# Mutating a nanobody against a Sphingobium antidote protein

The starting design is a 112-residue nanobody that lies against the helices and N-terminal stretch of its target, the addiction module antidote protein from Sphingobium. All structures and binding effects described here are computed, not measured in a laboratory.

Target sequence: MMTIELTRFDAAAYLTEAEDQADLLAEALATGDVHVITQAIGIVARAHGMTELAQETGIKRQQLYRVLGPEGNPTLGTMLKLLPALGLRMRIEAAA

Starting nanobody: EVQLVESGGGLVQAGGSLRLSCVASGITSTNILMAWYRQPPGNERDWVATIIISLLGYADSVKGRFTVSRDNAKNTLYLQMNSLEPEDTATYYCWDYWYDIWGQGTLVTVSS

A model of the two together, with the target as the first chain:
Amino acid sequence: MMTIELTRFDAAAYLTEAEDQADLLAEALATGDVHVITQAIGIVARAHGMTELAQETGIKRQQLYRVLGPEGNPTLGTMLKLLPALGLRMRIEAAA
Amino acid sequence: EVQLVESGGGLVQAGGSLRLSCVASGITSTNILMAWYRQPPGNERDWVATIIISLLGYADSVKGRFTVSRDNAKNTLYLQMNSLEPEDTATYYCWDYWYDIWGQGTLVTVSS
Repeated sequence: MMTIELTRFDAAAYLTEAEDQADLLAEALATGDVHVITQAIGIVARAHGMTELAQETGIKRQQLYRVLGPEGNPTLGTMLKLLPALGLRMRIEAAA
Repeated sequence: EVQLVESGGGLVQAGGSLRLSCVASGITSTNILMAWYRQPPGNERDWVATIIISLLGYADSVKGRFTVSRDNAKNTLYLQMNSLEPEDTATYYCWDYWYDIWGQGTLVTVSS
């Protein structure tokens, strides 16, 4: 029995701190798996608010759901728009 | 077709323990967020616990008593429920964020 869509997403409501969100993304990136990375970004984006994110990035809300959904593979250009709007930035570190 | 099937529910005395399982089938990629919900009789479905990769979250009412975990090799999500109370009586549902699908539920009844 589904009452409202918001009830289902409350599963990630405990993920409120920017540091926890960044740690999740770092863990996902470390896997090298695009499906894991896309899922993690999608979780953080939905926690931020997809309508707000669309306004901040200029990306249509429907397109955000598509690129961050099961068949999505966001481009580097898309990532460079999303991360700053989420309060995050990309840094490159030497592996060794 | 992606499906979730819960099992492990039953009748247990207060103070007892149960371990619920949720087997995912038809999955072709790693799903990172899965959650347990429960629906007490006559009430709404409430969030219980979530696992996101290695990050765990719990509703305040179950912290310290319930543990969520999973075995990715078996595509199985677990809920270990200890120190059960009559208020934990509910149908427990498994949910997958990525496919937005639910299992059929497994009934847990805790008697005093």

Residues are numbered sequentially along each chain, not by an antibody scheme. In the binder's CDR1 loop, Ile32 nestles among target Val36, Gln39, Ala40 and Ile43. CDR2 covers target Tyr14, Leu24, Glu27 and Ala28, while CDR3 reaches target Arg8, Arg46 and the loop around Pro70. The binder's framework also takes part, with Tyr37 and Trp47 resting on target Asp10 and Ala11.

## Candidate 1: p.Leu55Arg/p.Gly57Tyr

The takeaway for p.Leu55Arg/p.Gly57Tyr is that predicted binding improves. In CDR2, Arg55 keeps leucine's contact with target Leu24, gives up a backbone hydrogen bond to Tyr14, and gains a salt bridge to Glu27 and a hydrogen bond to the Asp23 backbone. Binder Tyr57 lays a ring against target Phe9 and Tyr14, where glycine offered almost nothing.

Both changes look chemically complementary, but they arrive together and the pose shifts, so neither earns sole credit. This design becomes the current lead.

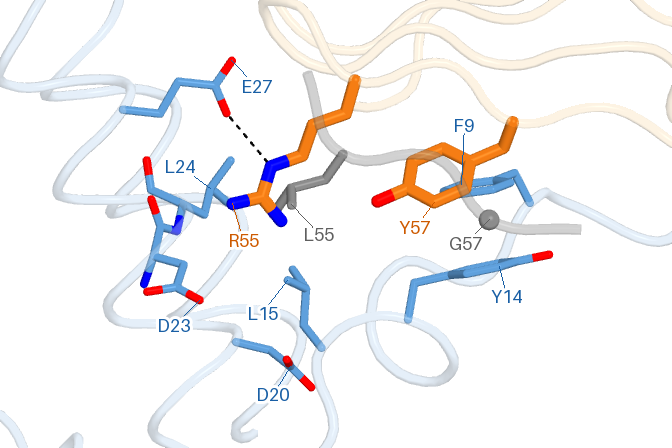
The p.Leu55Arg/p.Gly57Tyr site, with old side chains in gray, new ones in orange, and target residues including Phe9, Tyr14 and Glu27 in blue. Each close-up shows one of several predicted models, with close polar atoms joined by dashes; some don't hold up in repeat predictions, and the text doesn't count them.

## Candidate 2: p.Asn31Asp/p.Tyr99Pro

The thing to know about p.Asn31Asp/p.Tyr99Pro is that it weakens the modelled interaction. CDR1 position 31 only grazes target Gln39 with either side chain. In CDR3, proline loses the tyrosine's packing against target Pro70 and may also constrain the loop. Either mutation could be responsible, and neither is kept.

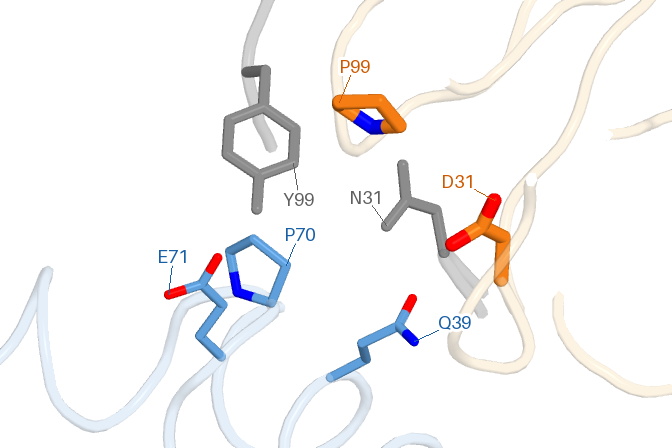
The p.Asn31Asp/p.Tyr99Pro mutations with target Gln39, Pro70 and Glu71.

## Candidate 3: p.Trp95Asp

Next is p.Trp95Asp, and predicted affinity is maintained. The CDR3 tryptophan leans on target Arg8, whereas aspartate forms a salt bridge with it. Charge pairing seems to compensate for the missing ring, though other contacts also rearrange. The current lead stands.

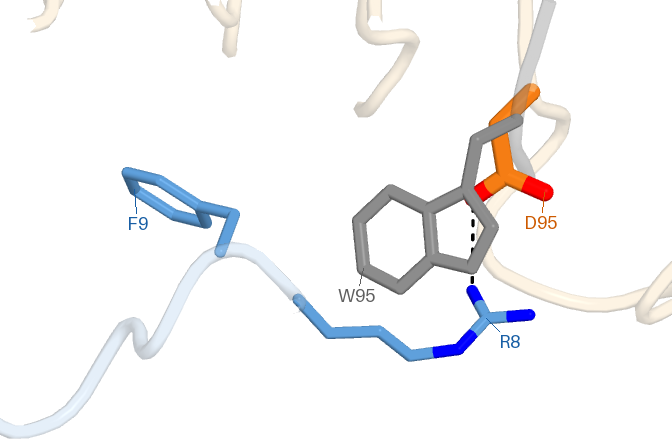
The p.Trp95Asp mutation beside target Arg8 and Phe9.

## Candidate 4: p.Ile53Leu

Once p.Ile53Leu is in place, the nanobody is predicted to bind more tightly. This CDR2 residue still touches target Leu24, Glu27 and Ala28 but leaves Val36, and the binder's neighbouring Ile52 gains contact with target Leu24. Moving the side chain's branch point may let the loop settle more comfortably on the helix. The mutation joins the current lead.

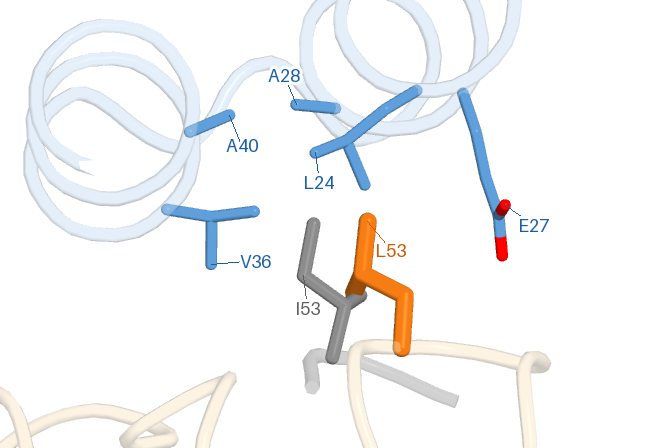
The p.Ile53Leu mutation among target Leu24, Glu27, Ala28 and Val36.

## Candidate 5: p.Thr50Val/p.Tyr57Asp

For p.Thr50Val/p.Tyr57Asp, the takeaway is that computed binding deteriorates. In CDR2, valine meets target Phe9 just as threonine does. Binder Asp57, however, loses the tyrosine's packing with target Phe9 and scarcely reaches Tyr14. A short, charged group beside aromatic rings is the likelier cause, although the pair does not isolate it. Both mutations are dropped.

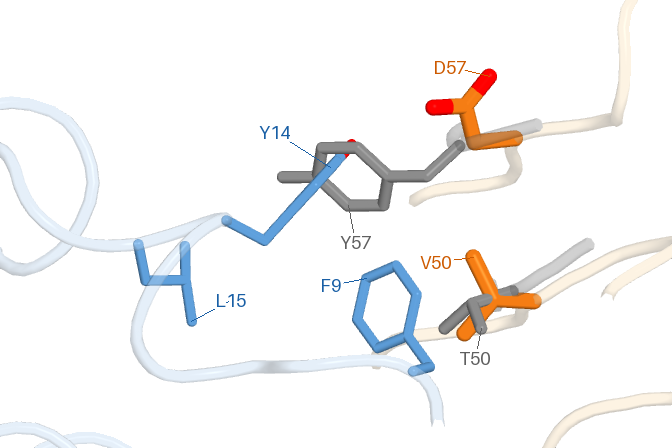
The p.Thr50Val/p.Tyr57Asp mutations with target Phe9, Tyr14 and Leu15.

## Candidate 6: p.Arg55Phe

The point about p.Arg55Phe is that it leaves the predicted interaction much as it was. Phenylalanine forfeits the salt bridge from CDR2 to target Glu27 but lies along Asp20, Asp23 and Leu24. Broader packing apparently substitutes for the charge pair. The current lead keeps Arg55.

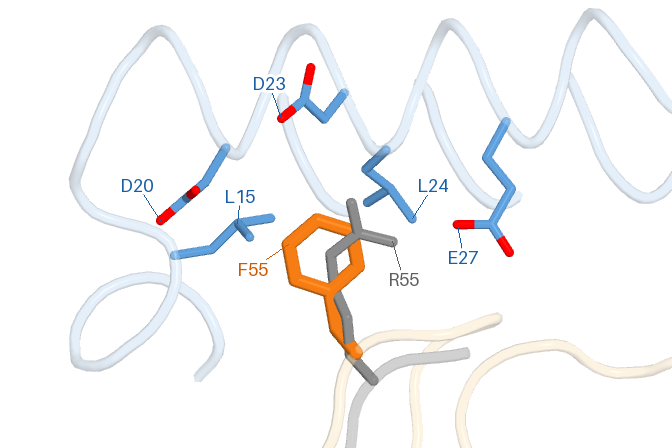
The p.Arg55Phe mutation near target Asp20, Asp23, Leu24 and Glu27.

## Candidate 7: p.Trp95Arg/p.Tyr97Phe

With p.Trp95Arg/p.Tyr97Phe, expected affinity worsens. In CDR3, Arg95 loses the tryptophan's contact with target Arg8, perhaps because like charges repel. Binder Phe97 lacks tyrosine's hydroxyl and keeps neither the hydrogen bond to target Arg46 nor the packing against Ile43. Framework Tyr37 also loses its bonds to the target backbone. The two mutations' effects cannot be separated, and both are discarded.

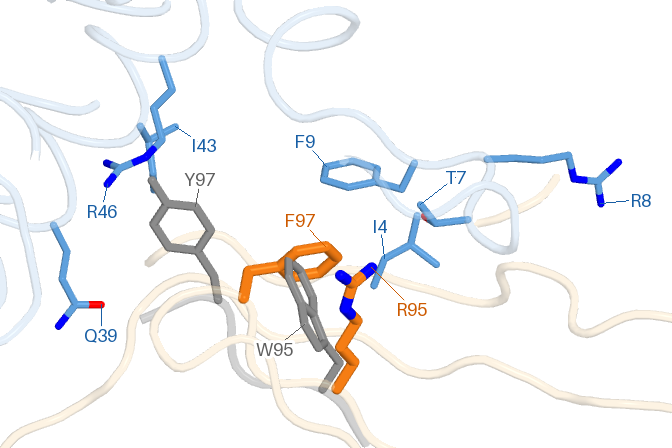
The p.Trp95Arg/p.Tyr97Phe mutations with target Arg8, Ile43 and Arg46.

## Candidate 8: p.Ile32Tyr

Once it carries p.Ile32Tyr, the nanobody is predicted to bind far more loosely. In CDR1, tyrosine still meets target Val36 and Gln39 but loses isoleucine's contacts with Ala40 and Ile43. The backbone hydrogen bonds from binder positions 30 and 32 to target Gln39 also disappear. The ring is probably too bulky for the loop to sit close, and Ile32 stays.

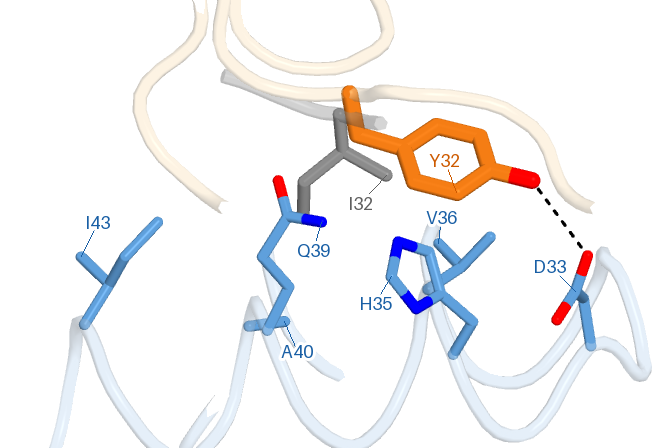
The p.Ile32Tyr mutation with target Val36, Gln39, Ala40 and Ile43.

## Candidate 9: p.Thr30Ile

The takeaway for p.Thr30Ile is that modelled binding holds steady. This CDR1 position loses its backbone hydrogen bond to target Gln39 and makes no lasting contact. The binder's Asn31 and Trp98 now bond to that glutamine instead, which may offset the loss. The current lead is unchanged.

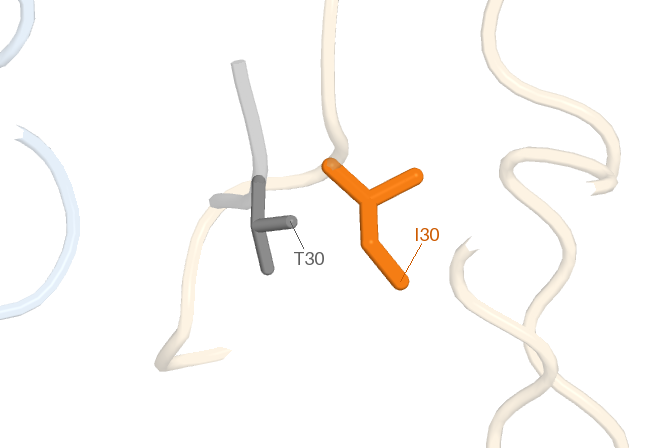
The p.Thr30Ile mutation, with the old binder laid onto the new pose and no target residue near enough to draw.

## Candidate 10: p.Ile52Leu/p.Trp98His

The thing to know about p.Ile52Leu/p.Trp98His is that it leaves the computed interaction about as strong. In CDR2, Leu52 keeps target Leu24 but releases Phe9. In CDR3, the smaller His98 keeps target Gln39, Gly69 and Pro70 but releases Thr38 and Leu68. The tryptophan's extra reach may therefore be dispensable. Neither mutation goes forward.

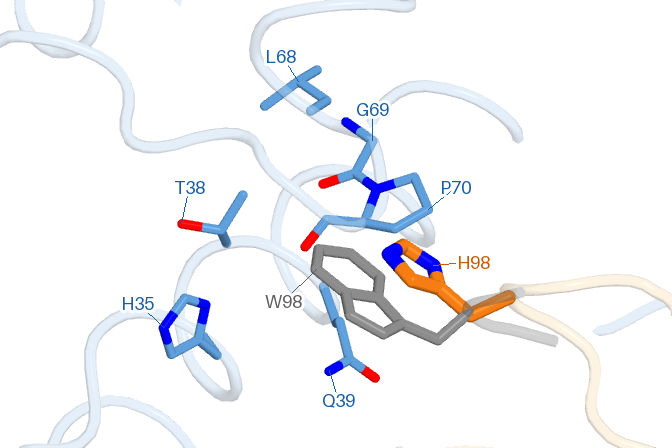
The p.Trp98His mutation with target Thr38, Gln39 and Leu68 to Pro70.

## Candidate 11: p.Ile32Asp

Next comes p.Ile32Asp, and predicted affinity worsens sharply. Aspartate merely brushes target Gln39, abandoning isoleucine's backbone hydrogen bond and its seat on Val36, Ala40 and Ile43. The adjacent CDR1 residue Leu33 loses its packing too. A carboxylate is costly to strip of water, and this largely nonpolar patch probably offers little in return. The current lead retains Ile32.

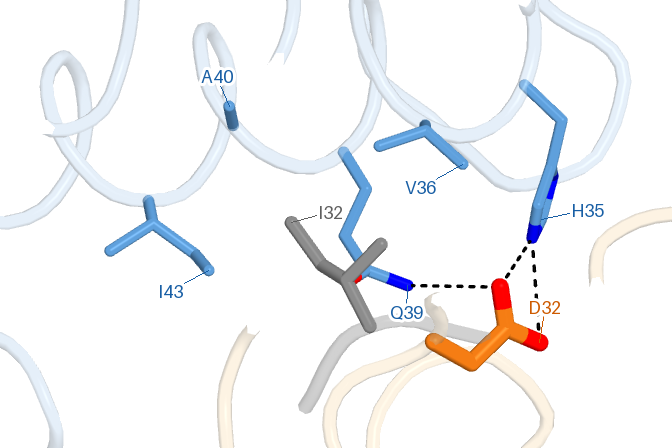
The p.Ile32Asp mutation with target Val36, Gln39, Ala40 and Ile43.

## Candidate 12: p.Trp98Arg

Once p.Trp98Arg is made, the nanobody is expected to bind more tightly. Arginine gives up the tryptophan's contacts with target Thr38, Leu68 and Gly69 but keeps Gln39 and Pro70. It adds a hydrogen bond to the Pro70 backbone and a salt bridge to target Glu71, which its CDR3 neighbour Tyr99 now bonds to as well. A long, positive side chain appears to suit this loop's acid and backbone oxygen. The mutation enters the current lead.

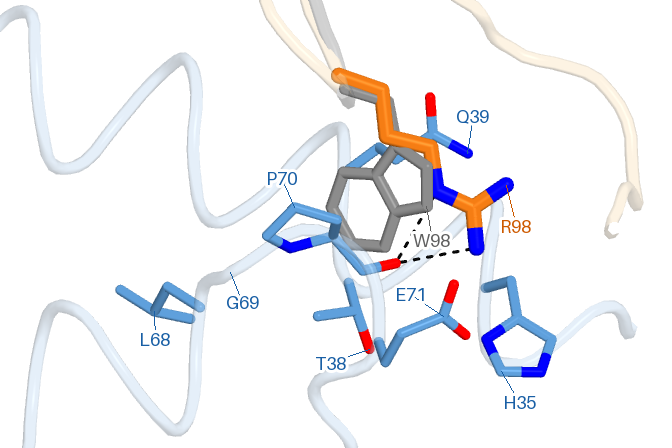
The p.Trp98Arg mutation beside target Gln39, Pro70 and Glu71.

## Candidate 13: p.Arg98Asn

For p.Arg98Asn, the upshot is that predicted binding deteriorates. Asparagine preserves this CDR3 position's packing with target Gln39 and Pro70, but is short and neutral, and loses both the Pro70 hydrogen bond and the Glu71 salt bridge. This supports the inference that arginine's advantage is polar. Arg98 remains.

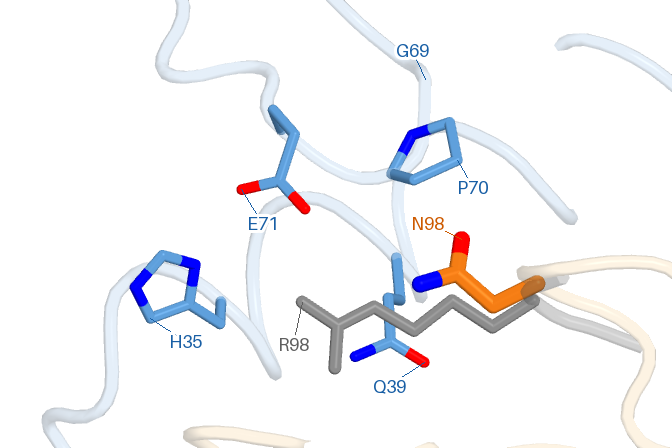
The p.Arg98Asn mutation beside target Gln39, Pro70 and Glu71.

## Candidate 14: p.Ser29Asp/p.Tyr99Ile

The point about p.Ser29Asp/p.Tyr99Ile is that it greatly weakens the modelled interaction. CDR1 position 29 touches target His35 before and after. In CDR3, isoleucine loses the tyrosine's hold on target Pro70 and Glu71, and binder Arg98 loses its salt bridge. The contacts point toward position 99, though Asp29 may contribute. The pair is set aside.

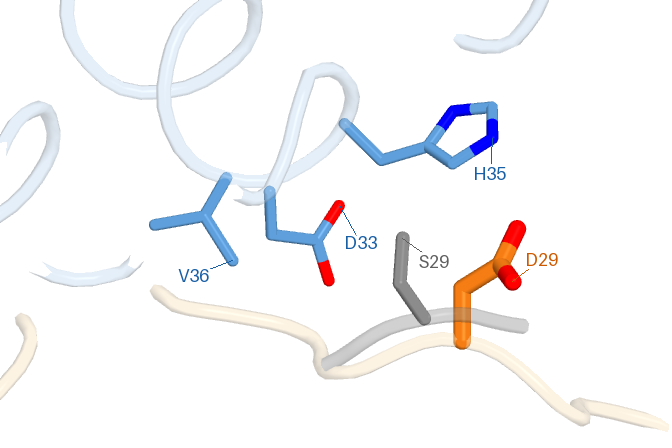
The p.Ser29Asp mutation near target Asp33, His35 and Val36.

## Candidate 15: p.Leu33Met

With p.Leu33Met, computed affinity is maintained. Like leucine, methionine reaches from CDR1 to target Phe9 and Ile43, while contacts elsewhere are both gained and lost. The site seems to accept either hydrophobic side chain. The current lead keeps Leu33.

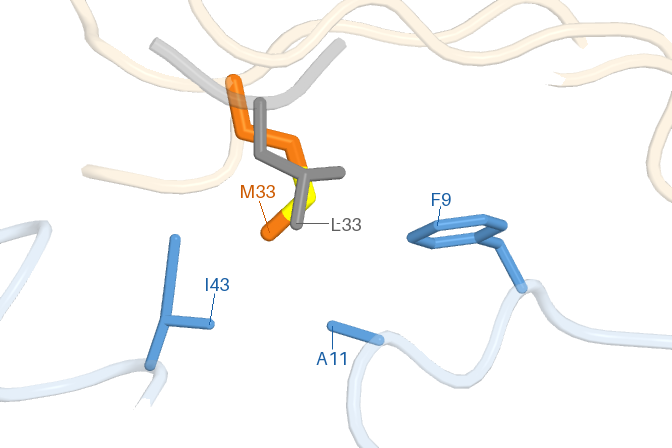
The p.Leu33Met mutation with target Phe9, Ala11 and Ile43.

## Candidate 16: p.Asn31Leu

Once p.Asn31Leu is introduced, the nanobody is predicted to bind far more loosely. Both residues only skim target Gln39, so the contacts do not explain the result. Asparagine might help shape CDR1, but that is conjecture. The mutation is not kept.

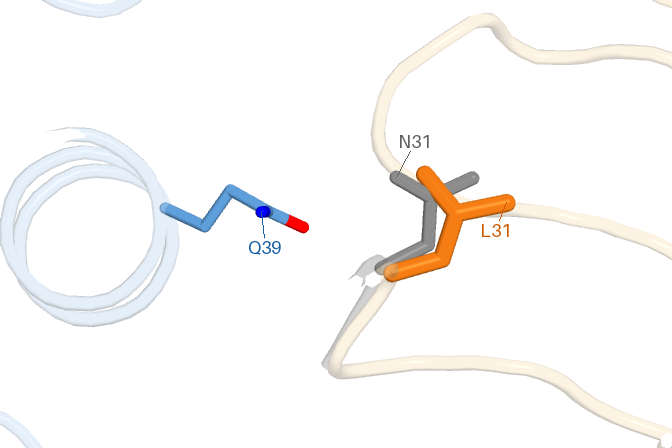
The p.Asn31Leu mutation near target Gln39.

## Candidate 17: p.Tyr99Val

The takeaway for p.Tyr99Val is that expected binding deteriorates severely. The CDR3 tyrosine rests on target Pro70 and Glu71 and hydrogen-bonds to the latter, whereas valine makes no stable contact. Binder Arg98 again loses its salt bridge. This single mutation isolates position 99 and suggests that tyrosine both grips the target loop and helps position its neighbour. Tyr99 stays.

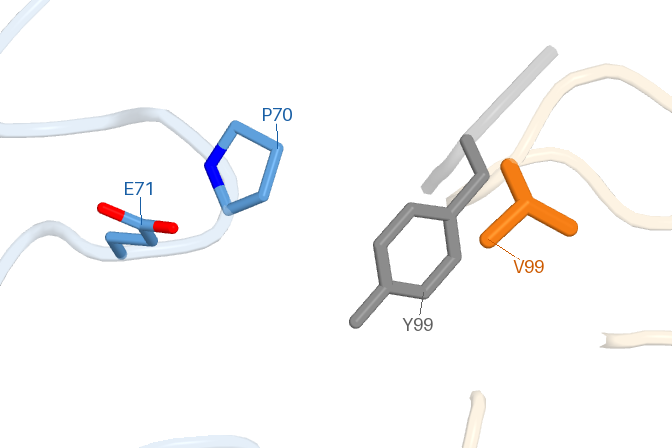
The p.Tyr99Val mutation with target Pro70 and Glu71.

## Candidate 18: p.Leu53Arg

The thing to know about p.Leu53Arg is that it greatly weakens the predicted interaction. Arginine leaves the CDR2 leucine's place on target Leu24, Glu27 and Ala28 and, in a different pose, forms salt bridges with Asp20 and Asp23. New charge pairs apparently cannot repay the loss of the earlier fit. The current lead stands.

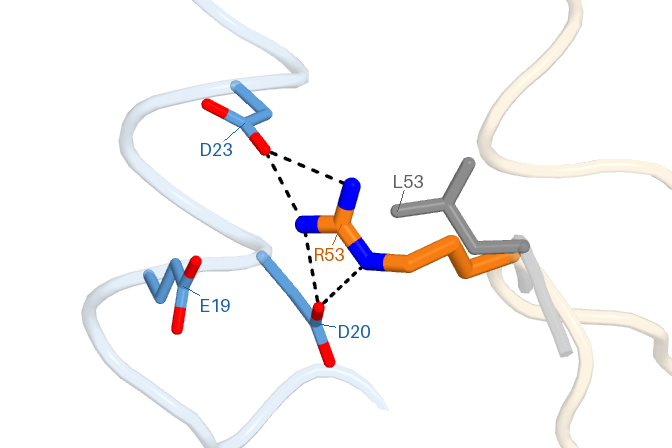
The p.Leu53Arg mutation with target Glu19, Asp20 and Asp23, the old binder laid onto the new pose.

## The design with p.Ile53Leu/p.Leu55Arg/p.Gly57Tyr/p.Trp98Arg

The best design overall is candidate 12, which also carries the mutations from candidates 1 and 4. Its predicted binding is far better than that of the starting design, and its interface is modelled with confidence.

Final nanobody: EVQLVESGGGLVQAGGSLRLSCVASGITSTNILMAWYRQPPGNERDWVATIILSRLYYADSVKGRFTVSRDNAKNTLYLQMNSLEPEDTATYYCWDYRYDIWGQGTLVTVSS

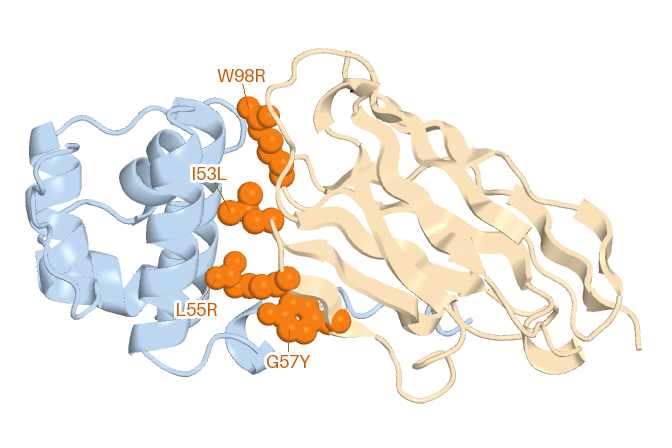
The whole final complex, with the target pale blue, the binder pale orange and side chains that differ from the start as orange spheres.

## What this target wants from a binder

On the target's helices, the predictions favor medium-sized aliphatic side chains: binder Ile32 against target Val36, Ala40 and Ile43, and binder Leu53 against target Leu24 and Ala28. Around target Phe9 they favor nonpolar cover, with leucine or methionine at binder position 33 and probably an aromatic ring at 57, although that position changes only in paired mutations.

At the target's Pro70 and Glu71, they favor a long, positive side chain beside a hydrogen-bonding ring, as binder Arg98 and Tyr99 provide. There is more freedom at binder position 55, which accepts arginine or phenylalanine, at 95, which accepts tryptophan or aspartate, and at 30, which accepts threonine or isoleucine.

The predictions argue against a bulky ring or an acid at binder position 32, arginine at 53 and a short aliphatic residue at 99. They also disfavor shortening Arg98 to asparagine, combining Arg95 with Phe97, and replacing Asn31 with leucine, even though that residue hardly meets the target.